Fitting a minibinder to a surface of mixed charge and hydrophobicity

This site poses a problem of mixed chemistry: exposed leucine, valine and phenylalanine side chains lie near aspartates, arginines and loops with open backbone groups. A binder has to cover the nonpolar surface while finding partners for the polar groups it takes out of water. The target is a peptide ABC transporter substrate-binding protein from Planctomycetia, possibly a single domain of it.

Target sequence: MVRQISEADWRILRQLEPIARDRFCDRILSEVVGRATDATVGSHERYLAVYRLLEKRDRALSDAFDGLRRSTAFLQLARMRSLGLITEEEFARFSPETRQVVAVFSGDSQA

Starting minibinder, 84 residues: SFEDNLLRLIRRAERNPDIDAEFVLENVIDYAKSRIRIARRDMRRGGRRRRSARRRLRRSRRILRRARRVLRRIRRRLRRRRRR

Folding the sequences together gives this model.
């Protein structure tokens, strides 16, 4: 049987998901502002840079946040963590079991 | 990238098959299936996500095929060892 996220940890993840999503969007919007206001680049090139940036970031946004289910919760949490969207205090709220599983998938390996 | 990390975990599982490797691959498979379902939905809807949905579908299918192949190999090895 595949191990599933506990009900308690699922509730924590459901509370954190919209917060993490907004953090990612804020970071993306900061990147957009940087691209849009780069005076060393012409306006048409700036427009294209913003368009390409949003296309690229939309994939990451979907992979982390779309279709959040209990069966994918560990990997979606790991994705959010690998993107730096979950604080250490927030991650500490999860059970030791969940933290151990997520660490494997987020790249927090023992050297 | 996160996908590169998943591919690395699949390769590690292939080289060092154990009970944790089977767990890892089962989770990667479930995740890849979920991403495929969402990408197909986004392609049907069209709009701003269609181009990225095609790329996501290709990547997720690659991950799924690789993870399934390795999981079958691991299960054959574990069955011979009678780990249950």
């Amino acid at each position: 049987m595949v191990r599933q996220i506990s009900e308690a940890d699922w509730r924590i993840l459901r509370q954190l998901e919209p917060i993490a999503r907004d953090r990612f969007c804020d970071r993306i919007l900061s990147e957009v502002v940087g691209r849009a206001t780069d005076a060393t680049v012409g306006s048409h090139e700036r427009y294209l840079a913003v368009y390409r940036l949003l296309e690229k970031r939309d994939r990451a946004l979907s992979d982390a946040f779309d279709g959040l289910r209990r069966s994918t919760a560990f990997l979606q949490l790991a994705r959010m963590r690998s993107l730096g969207l979950i604080t250490e205090e927030e991650f500490a709220r999860f059970s030791p079991e969940t933290r151990q599983v997520v660490a494997v998938f987020s790249g927090d390996s023992q050297a | 990238s996160f996908e590169d990390n998943l591919l690395r975990l699949i390769r590690r599982a292939e080289r060092n098959p154990d009970i944790d490797a089977e767990f890892v691959l089962e989770n990667v498979i479930d995740y890849a299936k979920s991403r495929i379902r969402i990408a197909r939905r986004d392609m049907r809807r069209g709009g701003r996500r269609r181009r990225s949905a095609r790329r996501r579908l290709r990547r997720s299918r690659r991950i799924l095929r690789r993870a399934r192949r390795v999981l079958r190999r691991i299960r054959r090895r574990l069955r011979r060892r009678r780990r249950r």

Every structure here is predicted, and every binding outcome is inferred from those predictions, with nothing measured.

At the start, binder helix 1 lays F2, L6 and L9 against a patch that includes target L75 and F105. Helix 2 runs from that patch toward target D63 and D66, and helix 3 brings arginines near target E55 and D58. Each step edits the template, meaning the best design so far, and is compared with it. Target residues are labelled as such, and all others belong to the binder.

Step 1 makes N5W/R12E, and the design ranks higher. On helix 1, N5 offered a hydrogen bond to the backbone of target F105, whereas W5 spreads its indole over target L75, A78 and F105. Position 12 has no lasting contact in either form, so covering this nonpolar patch is the likely benefit, though the edits are not tested separately. Both enter the template.

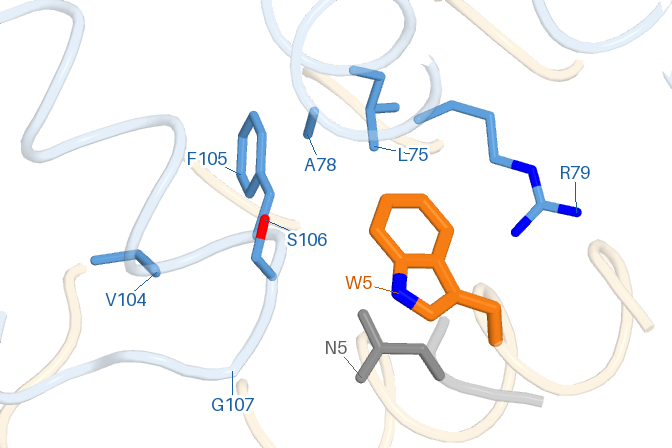
N5W among target L75, A78 and F105, with the old side chain gray, the new one orange and target residues blue. These views use one predicted model apiece and draw its polar contacts as dashes; the description keeps to bonds found in a majority of the models.

Step 2, I19T/N27W, ranks far lower. N27 on helix 2 rested against target F105, and the tryptophan also reaches target S71, T72 and F74. Meanwhile loop residue 19 lets go of target V104, and F23 loses target F74. The large ring may be taking space from its neighbors, so its added contacts need not mean a better fit.

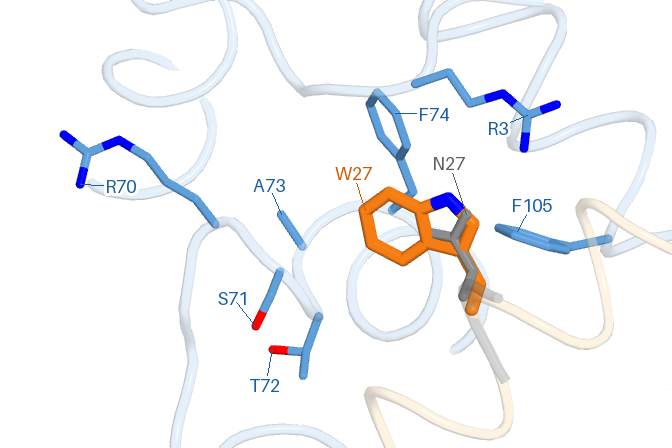
N27W beside target S71, T72, F74 and F105.

With N27D/R37Q in step 3, the design is far less likely to bind, by the model. Q37 replaces a like-charge approach to target R69 with a hydrogen bond, which looks helpful. D27, however, holds a negative charge against the ring of target F105, where shedding water could be costly. The salt bridge from D20 to target R3 also disappears.

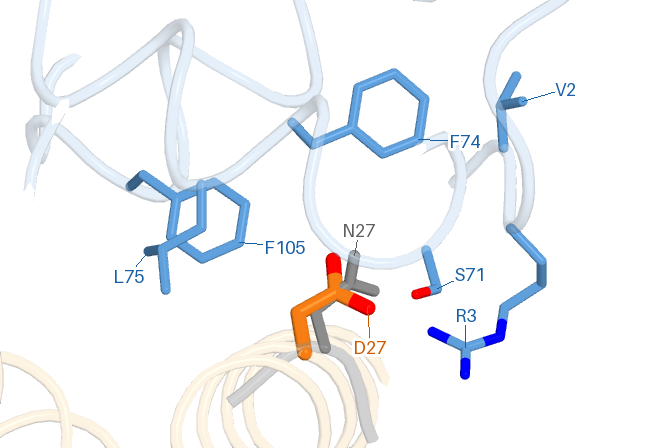
N27D near target R3, F74 and F105.

Step 4 tries D30S/S34W, which is far inferior by the score. On helix 2, S34 only grazed target G67 and T72, while W34 lies against both and target R69, and bonds to the backbone of target G67. In exchange, I38 loses target D66, R35 loses a hydrogen bond to target S62, and S30 scarcely reaches target S71. Either the added bulk or the missing aspartate could be responsible.

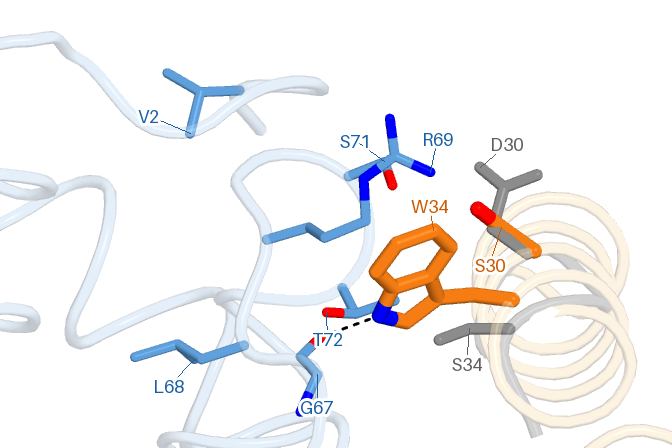
S34W and D30S along target G67, R69, S71 and T72.

In step 5, D30I/R35E ranks far lower. R35 on helix 2 formed hydrogen bonds to target S62 and a salt bridge to target D63. Glutamate gives these up and sets one carboxylate beside another, a plausible source of repulsion. I30 also slackens the contact with target S71, so the cost may be shared.

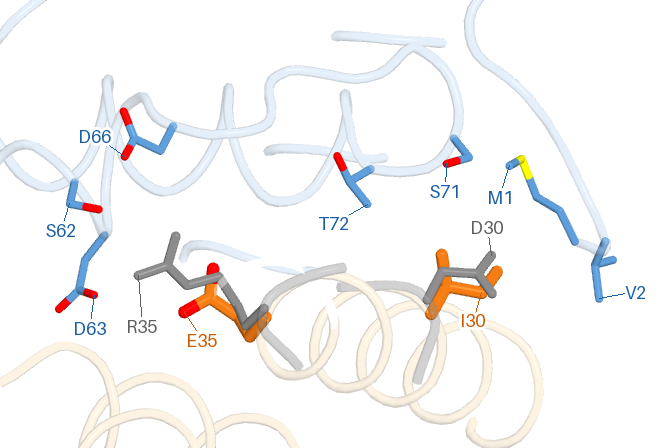
R35E and D30I with target S62, D63 and S71.

Step 6 introduces D4R/S34N, and the result is superior by the score. Where serine hardly reached the target, N34 bonds to the backbone of target G67 and to target R69, and also rests on target T72. Unlike the tryptophan tried here, it arrives with no contacts lost elsewhere, suggesting that a compact amide suits this polar loop. Position 4 makes no persistent contact, although its change of charge could contribute. The template takes both edits.

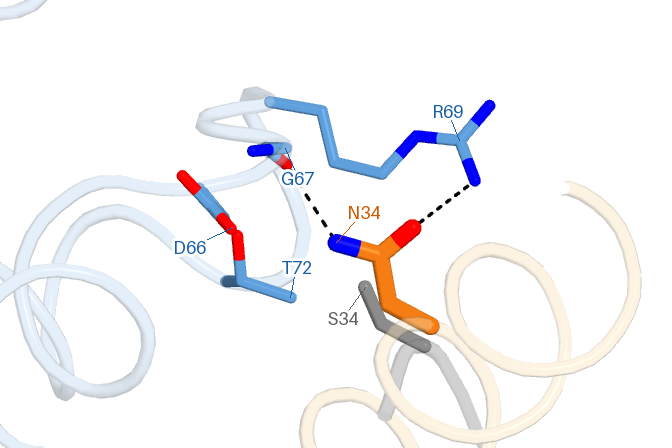
S34N beside target G67, R69 and T72.

F23L/N27D, in step 7, leaves the design far less likely to bind, by the model. F23 on helix 2 touched target R3, F74 and V101, while leucine touches target M1 and R3. D27 again sits against target F105. Two large drops with different companion edits cast suspicion on the carboxylate at 27.

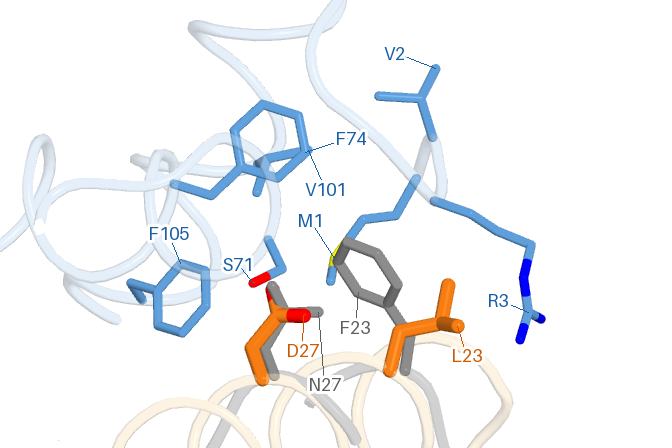
F23L and N27D among target M1, R3, F74, V101 and F105.

Step 8 makes F2L/E26D and ranks about level, so the template stays. On helix 1, leucine keeps the contact with target D63 but loses target R79, which W5 now touches. The shorter acid at 26 falls away from target V2. New contacts from W5 may offset these losses.

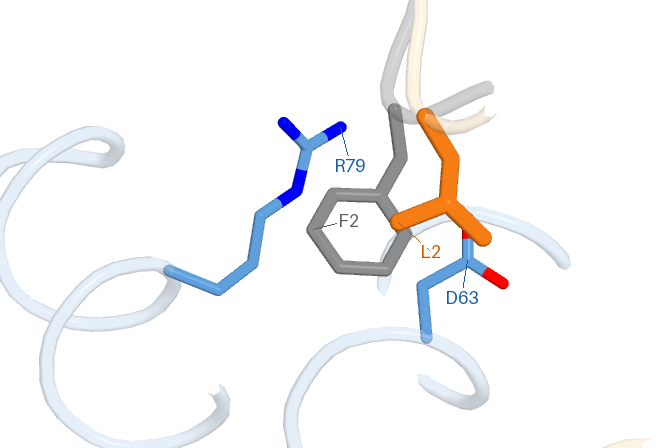
F2L with target D63 and R79.

In step 9, L9F/Y31F is inferior by the score. F31 on helix 2 still lies on target T72, L75 and Q76, but without the hydroxyl it cannot bond to the backbone of target D63. F9 keeps leucine's contact with target F105 and adds target L75. The missing hydrogen bond is a reasonable explanation, though the larger residue at 9 may also matter.

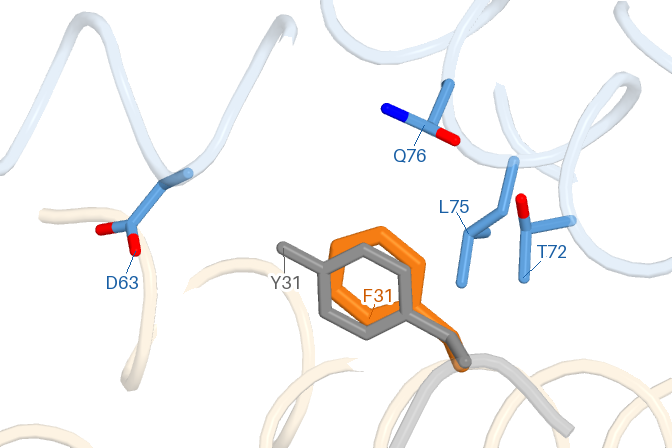
Y31F among target D63, T72, L75 and Q76.

Step 10, L9G/F23S, ranks higher. G9 only skims target F105, on which leucine rested, and S23 exchanges the ring's contacts with target R3, F74 and V101 for a hydrogen bond to the backbone of target V2. W5 gains target R79 and S82, plus a bond to the backbone of target F105. Removing two hydrophobic side chains often costs packing, but here it may let the helices settle more favorably. Both edits are carried forward, their separate effects unknown.

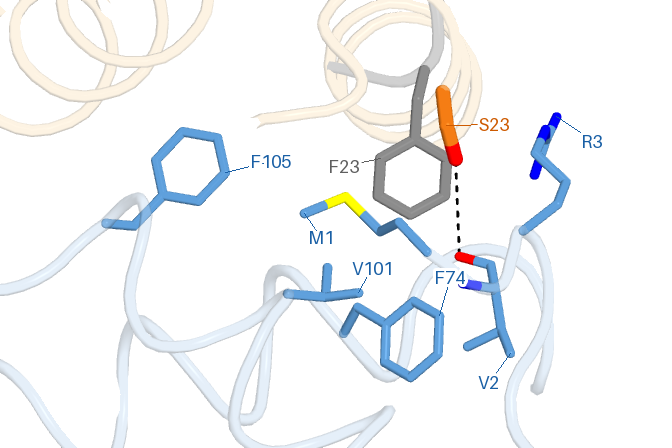
F23S near target V2, R3, F74 and V101.

With G9K/R48Q, step 11 is less likely to bind, by the model. K9 reaches target F105 and bonds to its backbone, but W5 comes away from target A78, R79 and S82. This fits the idea that a long side chain at 9 interferes with the seating of the indole. Loop residue 48 also loses its salt bridge to target D58, a second possible cost.

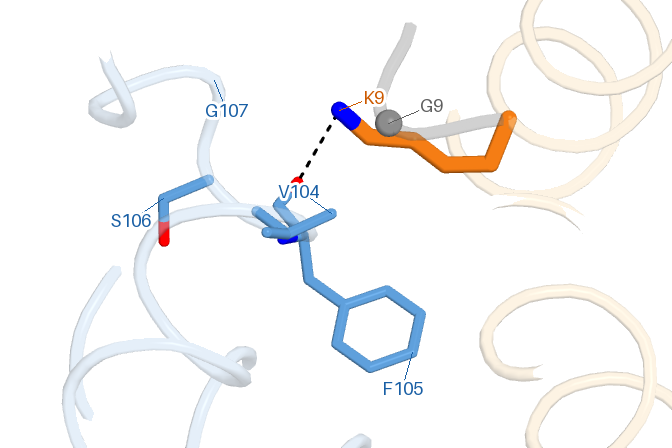
G9K beside target V104, F105 and G107.

Step 12 tries I19V/R49K, and the ranking is essentially unchanged. Valine preserves the loop's contacts with target M1 and V104. K49 on helix 3 drops the arginine's salt bridges to target D58 and D66, which suggests that they add little, as is common for ion pairs exposed to water. Neither edit is kept.

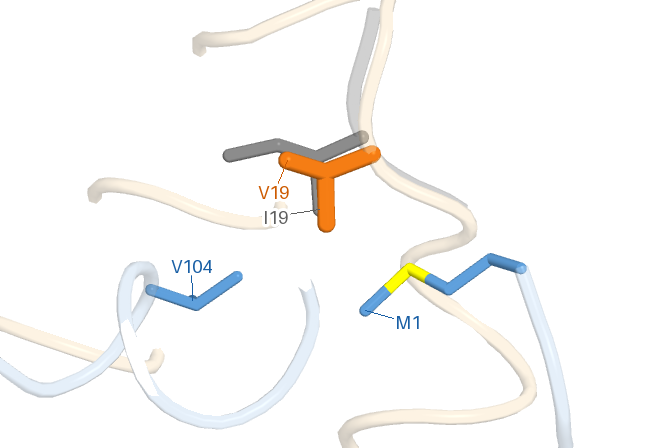
I19V with target M1 and V104.

In step 13, F2I/A13K ranks lower. I2 touches target D63 and R79 just as phenylalanine did, while K13 loses alanine's faint contact with target V104. These direct contacts explain little. The cost may be indirect, since W5 loses target R79 and S82 and L6 loses target F105.

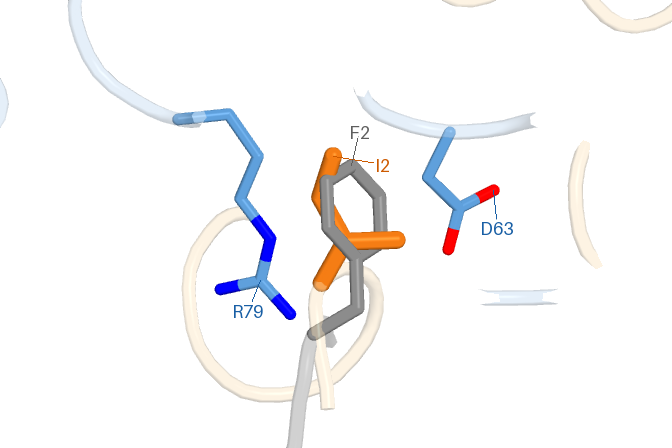
F2I beside target D63 and R79.

Y31F/R56L, in step 14, is inferior by the score. The ring at 31 again keeps its packing and loses the hydrogen bond to the backbone of target D63. R56 on helix 3 had no stable partner, and leucine merely brushes target D63. A second decline with Y31F strengthens the case for the hydroxyl without isolating it.

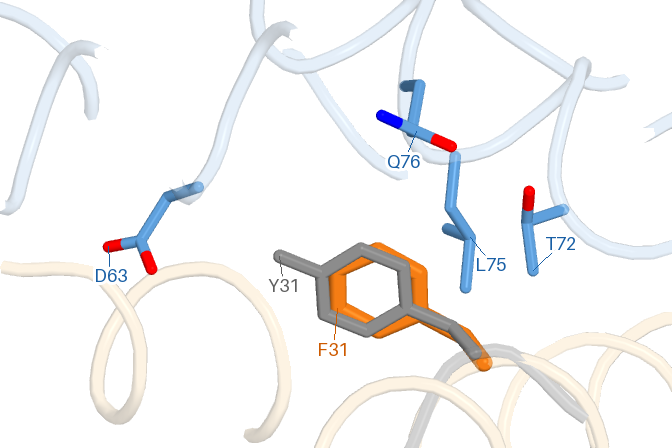
Y31F with target D63, T72, L75 and Q76.

Step 15 makes L6I/R49K and is about as likely to bind as the template, by the model. The branched I6 draws back from target F105, and K49 again forgoes the salt bridges to target D58 and D66. Both positions appear to tolerate a conservative swap, but the template is retained.

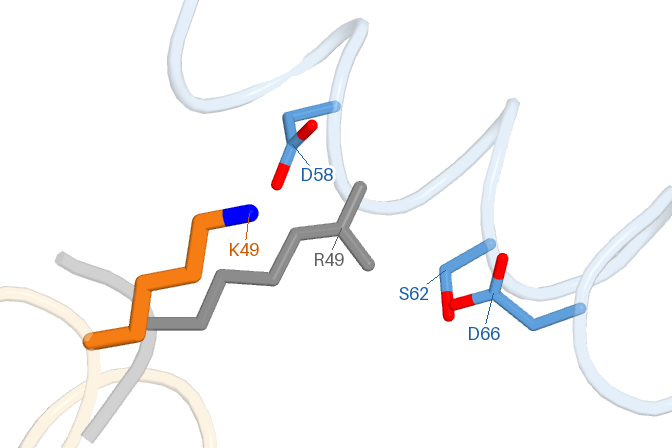
R49K near target D58, S62 and D66.

Step 16, N27Q/R35K, ranks far lower. In this template N27 forms a hydrogen bond to target R3, while glutamine, one methylene longer, lies against target F74 instead. K35 keeps the hydrogen bonds to target S62 but loses the salt bridge to target D63. V24 and V28 also lose target V104 and F105, respectively, so two chemically mild edits may together unsettle helix 2.

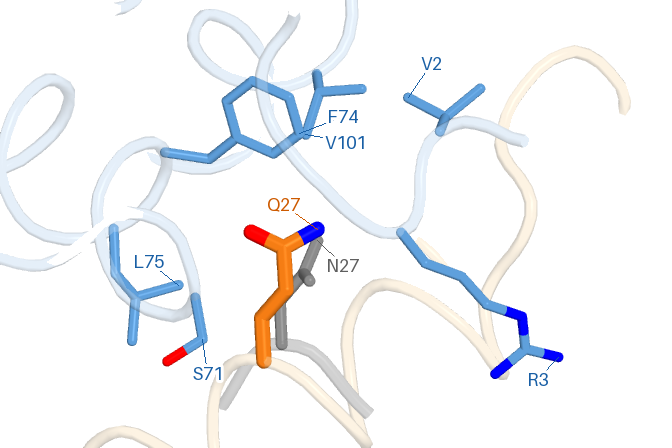
N27Q among target R3, S71 and F74.

In step 17, F2Y/E26M is less likely to bind, by the model. Y2 stays on target D63 but leaves target R79. Methionine at 26 on helix 2 still lies along target R3, yet has no charge to continue the salt bridge, and N27 loses its bond to the same arginine. Weaker polar pairing there is one plausible cause.

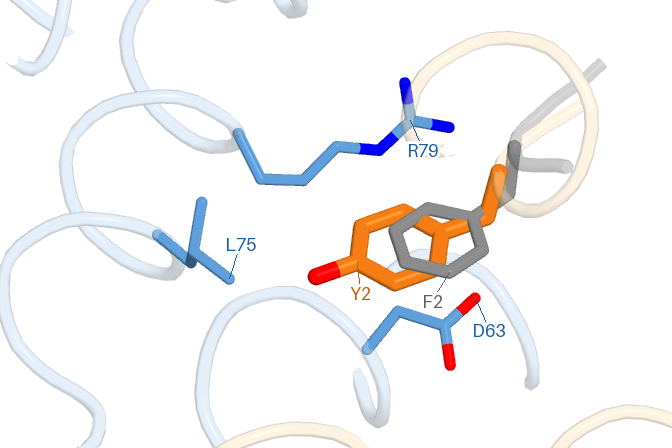
F2Y with target D63, L75 and R79.

Step 18 combines N27Q/R49G and ranks lower. Q27 again trades target R3 for target F74, and S23 loses its bond to the backbone of target V2. Glycine removes the salt bridges at 49, but lysine did so without evident harm. That points toward Q27, although glycine could also destabilize helix 3.

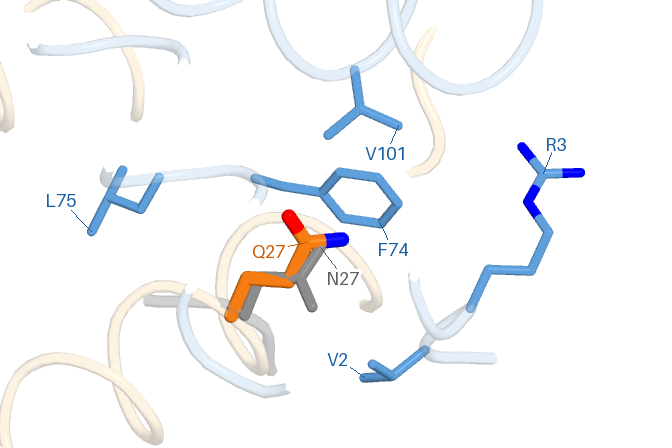
N27Q near target V2, R3 and F74.

With V24S/R35N, step 19 is comparable by the score and is not adopted. S24 remains against target V104 and F105, while N35 loses the arginine's links to target S62 and D63. The binder shifts on the target, and D20 gains a salt bridge to target R3. The new placement may compensate, so R35 does not look indispensable.

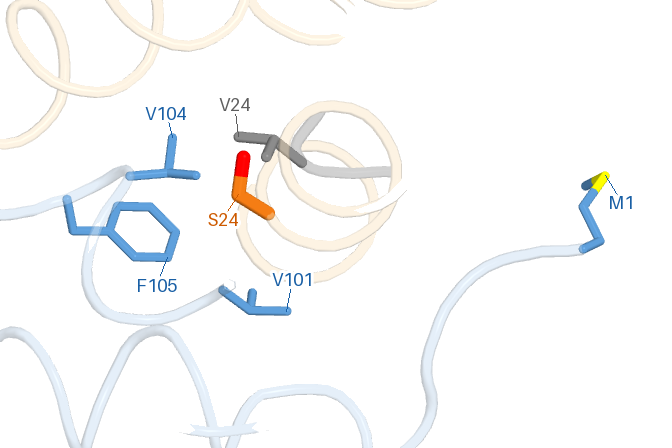
V24S beside target V101, V104 and F105.

The best design overall is the template from step 10, carrying D4R/N5W/L9G/R12E/F23S/S34N. It ranks far higher than the start, and its interface is predicted with confidence.

Final sequence: SFERWLLRGIREAERNPDIDAESVLENVIDYAKNRIRIARRDMRRGGRRRRSARRRLRRSRRILRRARRVLRRIRRRLRRRRRR

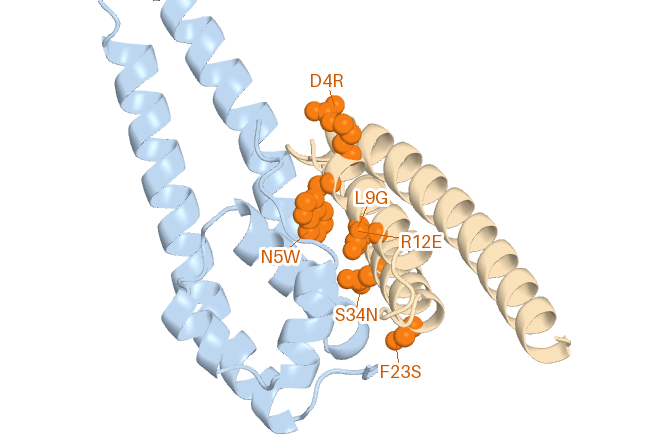
The whole final complex, with the target pale blue, the binder pale orange and side chains that differ from the start as orange spheres.

Since all edits come in pairs, the preferences of single positions remain inferences. On helix 1, the predictions favor a broad aromatic at 5, with tryptophan covering target L75, A78 and F105, and little bulk nearby at 9. Phenylalanine serves at 2, where a design with leucine holds level and those with isoleucine or tyrosine rank lower.

On helix 2, they favor polar groups of suitable reach: serine at 23 for the backbone of target V2, acids at 26 and 30 and asparagine at 27 around target R3, tyrosine at 31 for both packing and a bond to the backbone of target D63, and asparagine at 34 for target G67 and R69. Arginine at 35 suits target S62 and D63, though a shifted arrangement manages without it, and the salt bridges from 49 appear optional.

The predictions disfavor a negative charge or extra length at 27, loss of the hydroxyl at 31, a bulky ring at 34 and an acid at 35. Overall, they favor a well-seated aromatic on the hydrophobic patch, supported by closely fitted hydrogen bonds, several of them to the target's backbone.